Client: My target is a GntR family transcriptional regulator from a Bacillota bacterium. The site mixes exposed aromatic rings with acidic and basic side chains. How can a nanobody cover the greasy parts while satisfying their polar neighbours?

The target sequence: MDIVLSSKSPLPIYKQIEECIKSDILSRKLKGDEPLPSIRQLASSLKISVITIKNAYEELEKDGFIYSCPGKGFYVCFFTEAQLRLYKKAIVKQTIENQMSYLRPMGISEEEIKDVFKNVK

The starting nanobody: QVQLQESGGGLVQAGGSLRLSCAASGTTRGIRFSGWYRQAPGKERELVASIYSRTLTDYADSVKGRFTISRDNAKNTVYLQMNSLKPEDTAVYYCAVQRAQRRESEPSYLYWGQGTQVTVSS

Folding the sequences together gives this model.
Amino acid sequence: MDIVLSSKSPLPIYKQIEECIKSDILSRKLKGDEPLPSIRQLASSLKISVITIKNAYEELEKDGFIYSCPGKGFYVCFFTEAQLRLYKKAIVKQTIENQMSYLRPMGISEEEIKDVFKNVK
Amino acid sequence: QVQLQESGGGLVQAGGSLRLSCAASGTTRGIRFSGWYRQAPGKERELVASIYSRTLTDYADSVKGRFTISRDNAKNTVYLQMNSLKPEDTAVYYCAVQRAQRRESEPSYLYWGQGTQVTVSS
Repeated sequence: MDIVLSSKSPLPIYKQIEECIKSDILSRKLKGDEPLPSIRQLASSLKISVITIKNAYEELEKDGFIYSCPGKGFYVCFFTEAQLRLYKKAIVKQTIENQMSYLRPMGISEEEIKDVFKNVK
Repeated sequence: QVQLQESGGGLVQAGGSLRLSCAASGTTRGIRFSGWYRQAPGKERELVASIYSRTLTDYADSVKGRFTISRDNAKNTVYLQMNSLKPEDTAVYYCAVQRAQRRESEPSYLYWGQGTQVTVSS
């Protein structure tokens, strides 16, 4: 599990944690039925509050990425390959739409953007 | 087991707006997919708007720019804001949700509401 927090990010810390864990689940770095670190373990490891980790885990559970087992902790939910493809497609569409909304007012054309994408590795 | 209660349908003139609500109760933790479908007489039911998590939305081409789906996780409620309505939008609208599977062995059911009628007059 790869959690990288940035003070330069506009996202709150709990949201950064949530996004890192989502990314690891979507990429299969965290597999179904895999245990997550306890809230206390992760808070200690990242040197942040327990409440921040608890909030991130609660949001992930509400969105169906992880589940809790009382007295045992949190685990990664099961996804089929088809479900992962749908999530990834939605992320790509949303990310590109957000960037286009940011770029259009600057007068940057769709052709200029497409040219840049031709050179992305 | 999820129960869905839809509201907000009705009769509206072309160009008008409606907001549909779908309140979920029962075992509502871990909803991965929420969607609004519609079915006009003699046609197949079609997905018009969907949301994966709170921010990952998708729309049928026929409603893009006019309809907005959103979800309030605290209220377990999914909304469909329908603007610039056209007579072609007349249909029964159904909400549907799918819960996360904890393990592969768990069933993956799509739960449906009973539907709410939307009628758009000329």

Consultant: Structures and outcomes here are all computed, not measured, and reflect how a model rates each variant's interface. Each trial is compared with the reference, the best design so far. Numbering runs sequentially along each chain, without an antibody scheme. Changes are in the binder, and the residues they touch are the target's.

Client: The first trial is Y to W at position 52 and T to N at 57, both in CDR2. Y52 rests on Y87, and T57 grazes Q94.

Consultant: The pair is predicted to be neutral. W52 keeps Y87 and adds L86, while N57 stays peripheral. This helix apparently accepts a larger ring.

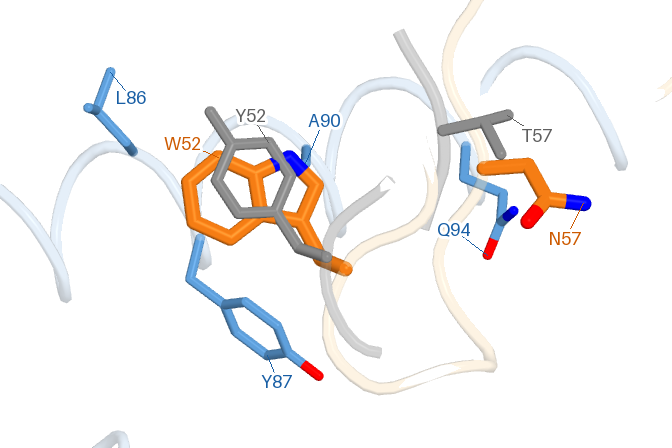
Y to W at 52 and T to N at 57 near target L86, Y87 and Q94, with old side chains gray, new ones orange and target residues blue. Dashes in these pictures mark polar contacts in a single prediction; some don't hold up in repeat predictions, and the text doesn't count them.

Client: What about R to K at position 102, in CDR3? R102 lies against Y67 and hydrogen-bonds to F78, backbone to backbone.

Consultant: Predicted binding is essentially unchanged. Lysine keeps both interactions, so arginine's particular tip seems dispensable.

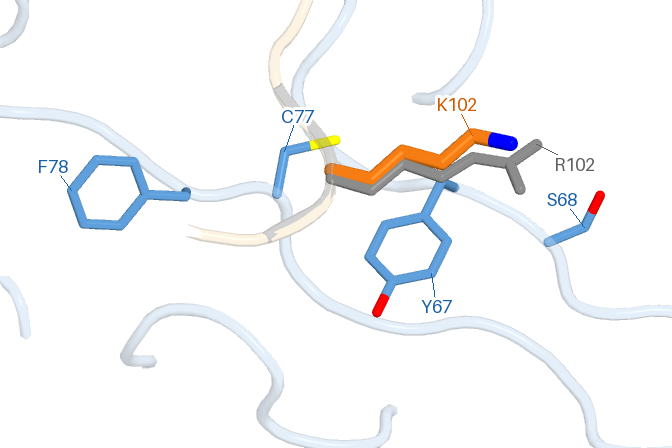
R to K at 102, near target Y67 and F78.

Client: Next, R to F at position 32 in CDR1, with Q to L at 98 in CDR3. R32 touches F79 and hydrogen-bonds to Q83 and the backbones of G64 and F78. Q98 hardly reaches Q83.

Consultant: This design is predicted to bind more tightly and becomes the reference. F32 nestles against F65, F79 and Y87, and L98 packs against Q83. Covering that aromatic cluster probably outweighs the lost hydrogen bonds, though the changes share the credit.

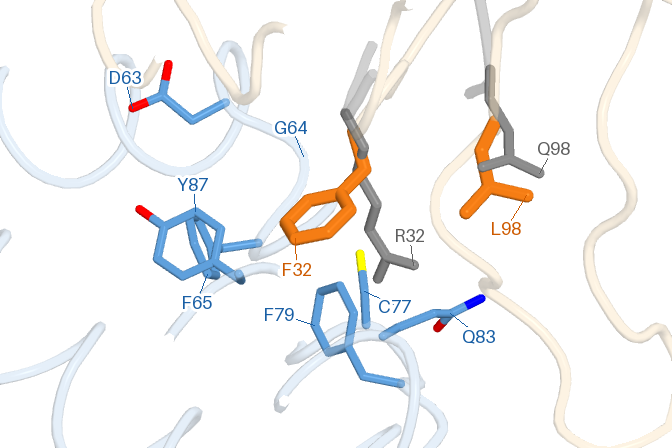
R to F at 32 and Q to L at 98, with target F65, F79, Q83 and Y87.

Client: And L to S at position 98, where leucine now meets Q83?

Consultant: That is predicted to be deleterious. Serine makes no lasting contact, probably being too short. A new hydrogen bond from binder S108 to Q83 does not compensate.

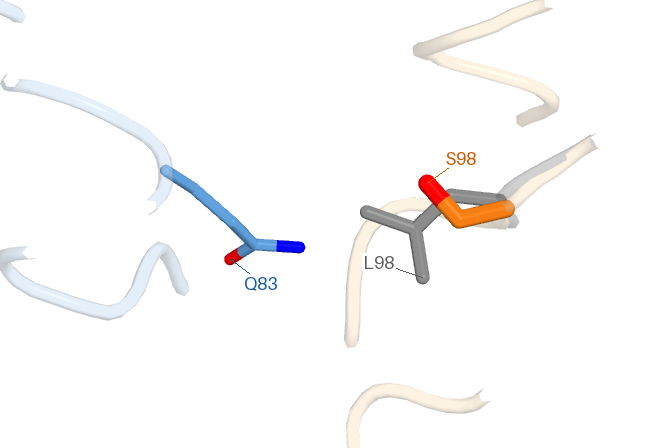
L to S at 98, beside target Q83.

Client: Take Y to D at position 52 with L to I at 56. Both old residues touch Y87 and A90, and L56 also meets I91 and Q94.

Consultant: The pair is predicted to be strongly deleterious. The model cannot place this binder reliably, so new contacts are unknown. A charge against a greasy helix face is a plausible cause, but isoleucine may contribute.

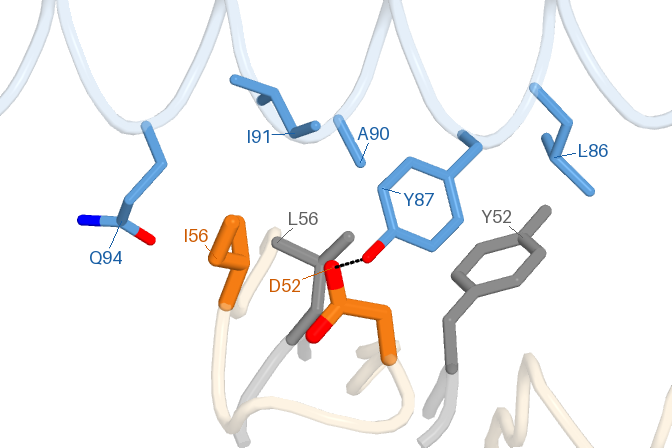
Y to D at 52 and L to I at 56, near target Y87, A90 and I91.

Client: How about R to P at position 102? Arginine currently just leans on Y67.

Consultant: The variant is predicted to bind more weakly. Proline still touches Y67, so contacts don't explain it; its rigid backbone may strain the loop.

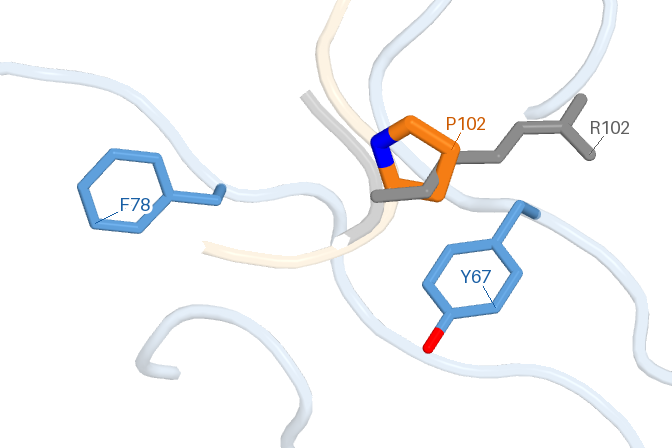
R to P at 102, with target Y67 and F78.

Client: Now L to N at position 56 and E to S at 104. L56 spans Y87, A90, I91 and Q94, while E104 touches F78.

Consultant: Together they are predicted to be neutral, so neither is kept. N56 retains only Y87 and I91, and S104 still meets F78. New hydrogen bonds from binder G30 to K62, and binder S53 to K22 and D63, may offset the lost packing.

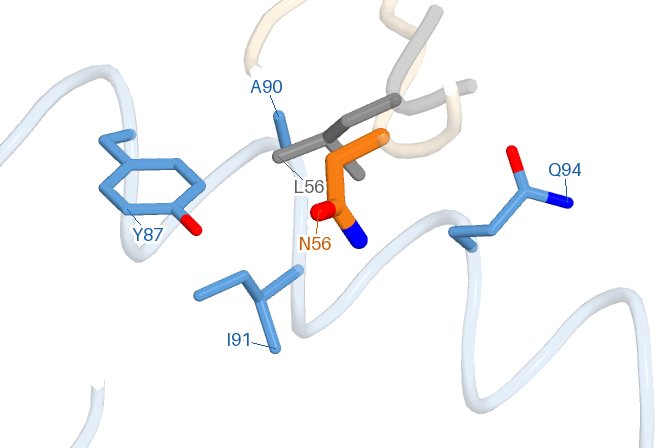
L to N at 56, facing target Y87, A90, I91 and Q94.

Client: What of F to M at position 33, in CDR1? F33 has no stable contact with the target.

Consultant: It is predicted to be beneficial and joins the reference. Methionine makes no steady contact either, so the effect is presumably indirect. Binder S53 now hydrogen-bonds to D63, binder R103 reaches Y67, and binder R54 no longer sits near the like-charged K62.

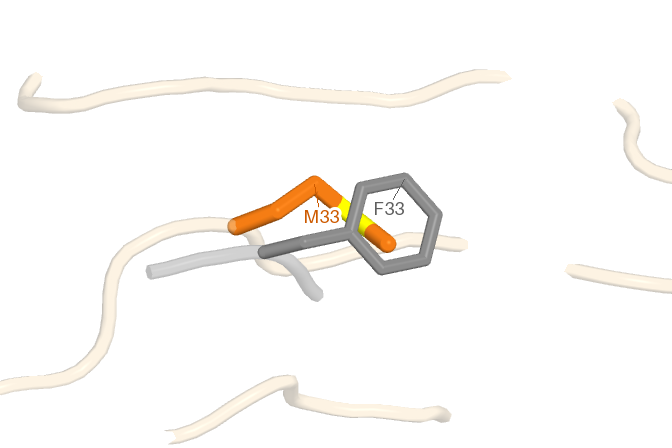
F to M at 33, with no target residue close enough to draw.

Client: Consider F to M at position 32, S to A at 53 and R to Y at 103. F32 sits in the aromatic cluster, S53 bonds to D63, and R103 rests on Y67.

Consultant: Much weaker binding is predicted. M32 touches F79 and Q83 but loses F65 and Y87, A53 cannot donate the side-chain hydrogen bond, and Y103 only skims the surface. I suspect the missing ring at 32, but no change is isolated.

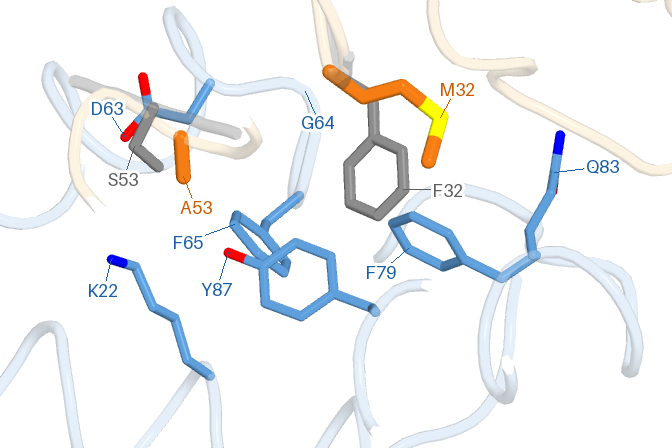
F to M at 32 and S to A at 53, near target D63, F65, F79 and Y87.

Client: What does R to P at position 102 do in this reference? Here R102 both packs against Y67 and bonds to it through its backbone.

Consultant: Again it is predicted to be deleterious. The packing survives but the bond disappears, consistent with proline having no backbone NH to donate.

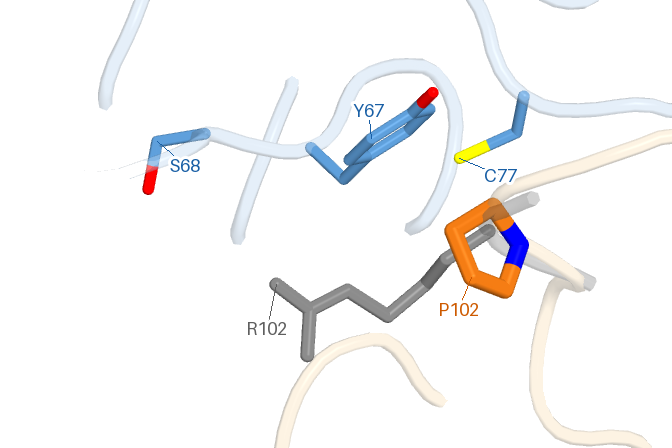
R to P at 102, near target Y67, S68 and C77.

Client: Then S to F at position 53, D to G at 58 and S to R at 108. S53 bonds to D63, D58 forms a salt bridge with K93, and S108 brushes Q83.

Consultant: This set is predicted to bind far more weakly. F53 enters the aromatic cluster, while binder F32 loses F65 and Y87 and binder Y52 loses Y87, suggesting competition for space. G58 gives up the salt bridge, and R108 remains marginal.

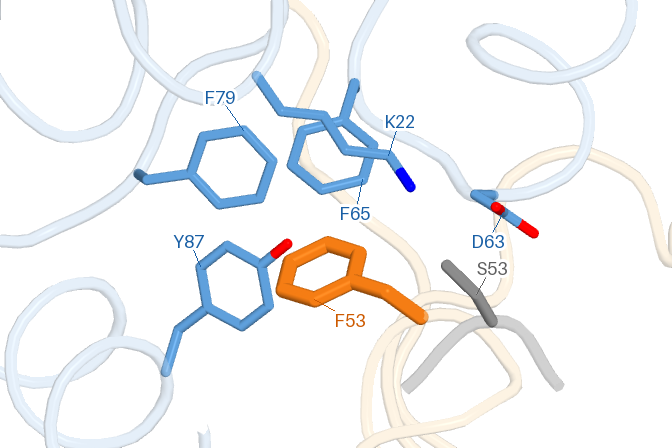
S to F at 53, with target D63, F65, F79 and Y87.

Client: And Y to L at position 52 with E to R at 104? The old residues touch Y87 and F78, respectively.

Consultant: The prediction is weaker binding. Both contacts persist, but binder L98 loses Q83. Leucine may cover the helix less well than a ring, or the charge reversal may be responsible.

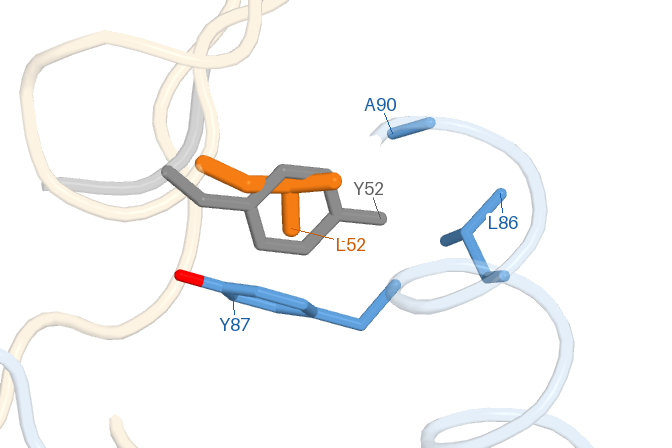
Y to L at 52, near target L86, Y87 and A90.

Client: Suppose Y to L at position 52 comes with Y to T at 59 and L to W at 98. Y52 meets Y87, Y59 grazes K93, and L98 meets Q83.

Consultant: These are predicted to be severely deleterious. L52 touches L86 and Y87, T59's backbone bonds to K93, and W98 keeps Q83. However, binder T55 loses its bond to Q94, and binder S53 shifts its bond to D63's backbone. Bulky tryptophan might be displacing the binder.

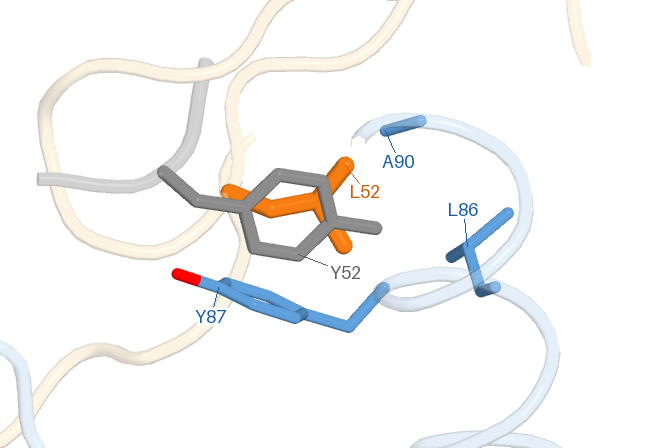
Y to L at 52 in this combination, with target L86, Y87 and A90.

Client: What about T to A at position 55, L to M at 98 and R to I at 103? T55's backbone bonds to Q94, L98 touches Q83, and R103 lies on Y67.

Consultant: Predicted binding is much weaker. A55 and M98 preserve their contacts, but I103 leaves Y67 and scarcely reaches F78. Arginine's reach may matter, though the blame cannot be divided.

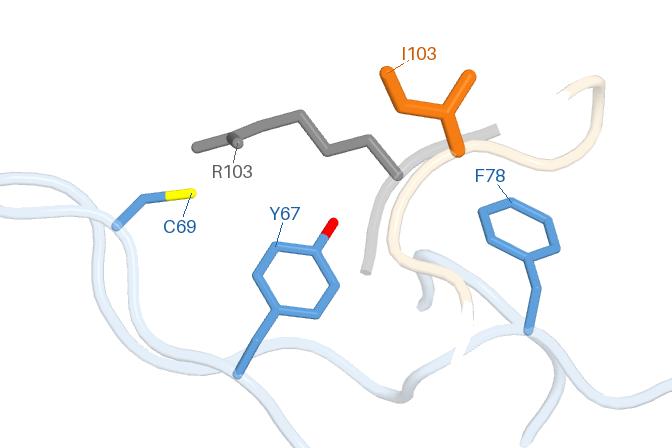
R to I at 103, near target Y67, C69 and F78.

Client: And L to F at position 98 alone, again opposite Q83?

Consultant: It is predicted to be deleterious. Phenylalanine still touches Q83, so contact alone is not enough. Leucine's size and shape probably fit better.

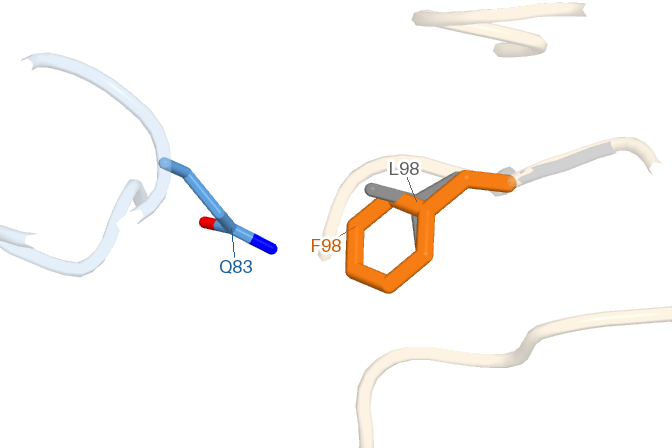
L to F at 98, beside target Q83.

Client: Take S to G at position 53, A to P at 100 and R to Y at 102. S53 bonds to D63, A100 touches G64 and C77, and R102 packs against and bonds to Y67.

Consultant: The combination is predicted to bind more tightly and becomes the reference. G53 largely lets go of D63, P100 keeps alanine's contacts, and Y102 keeps arginine's while adding C77. Binder I31 gains a backbone bond with K62. Proline may steady the loop while tyrosine covers more surface, but their effects are not separated.

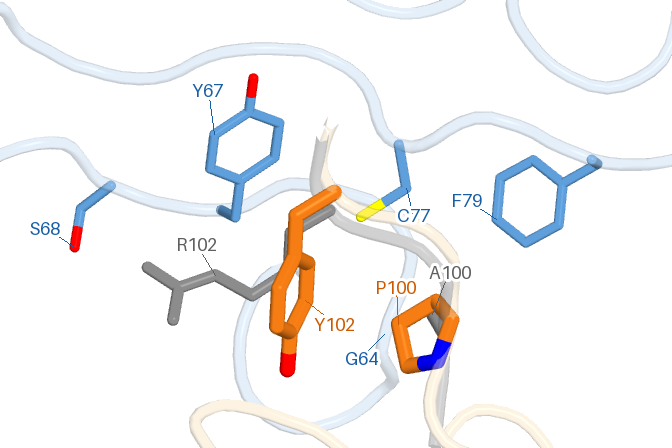
A to P at 100 and R to Y at 102, with target G64, Y67 and C77.

Client: Which design comes out best overall?

Consultant: That one, carrying F32, M33, G53, L98, P100 and Y102. It is predicted to bind far more tightly than the start, with a confidently modelled interface.

Its sequence: QVQLQESGGGLVQAGGSLRLSCAASGTTRGIFMSGWYRQAPGKERELVASIYGRTLTDYADSVKGRFTISRDNAKNTVYLQMNSLKPEDTAVYYCAVLRPQYRESEPSYLYWGQGTQVTVSS

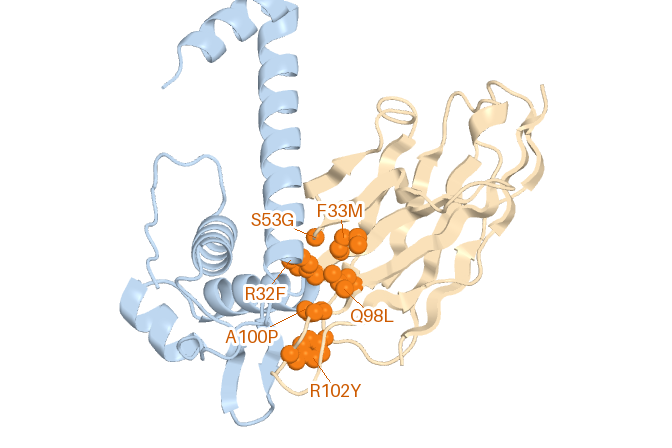
The final complex, with the target pale blue, the binder pale orange and side chains that differ from the start as orange spheres.

Client: So what does this target want?

Consultant: The predictions favor an aromatic ring at binder position 32, against target F65, F79 and Y87, and another at 52, on the Y87 helix. They favor leucine at 98 against Q83, methionine over phenylalanine at 33, and a small residue at 53. Binder P100 and Y102 cover the target's G64, Y67 and C77, with binder Q101 bonding to F78's backbone. Salt bridges from binder R54 to E59 and binder D58 to K93 remain, though neither is tested alone.

The predictions argue against proline at 102 and serine or phenylalanine at 98. Less certainly, since these come in combinations, avoid losing the rings at 32 and 52, adding bulk at 53, or replacing R103.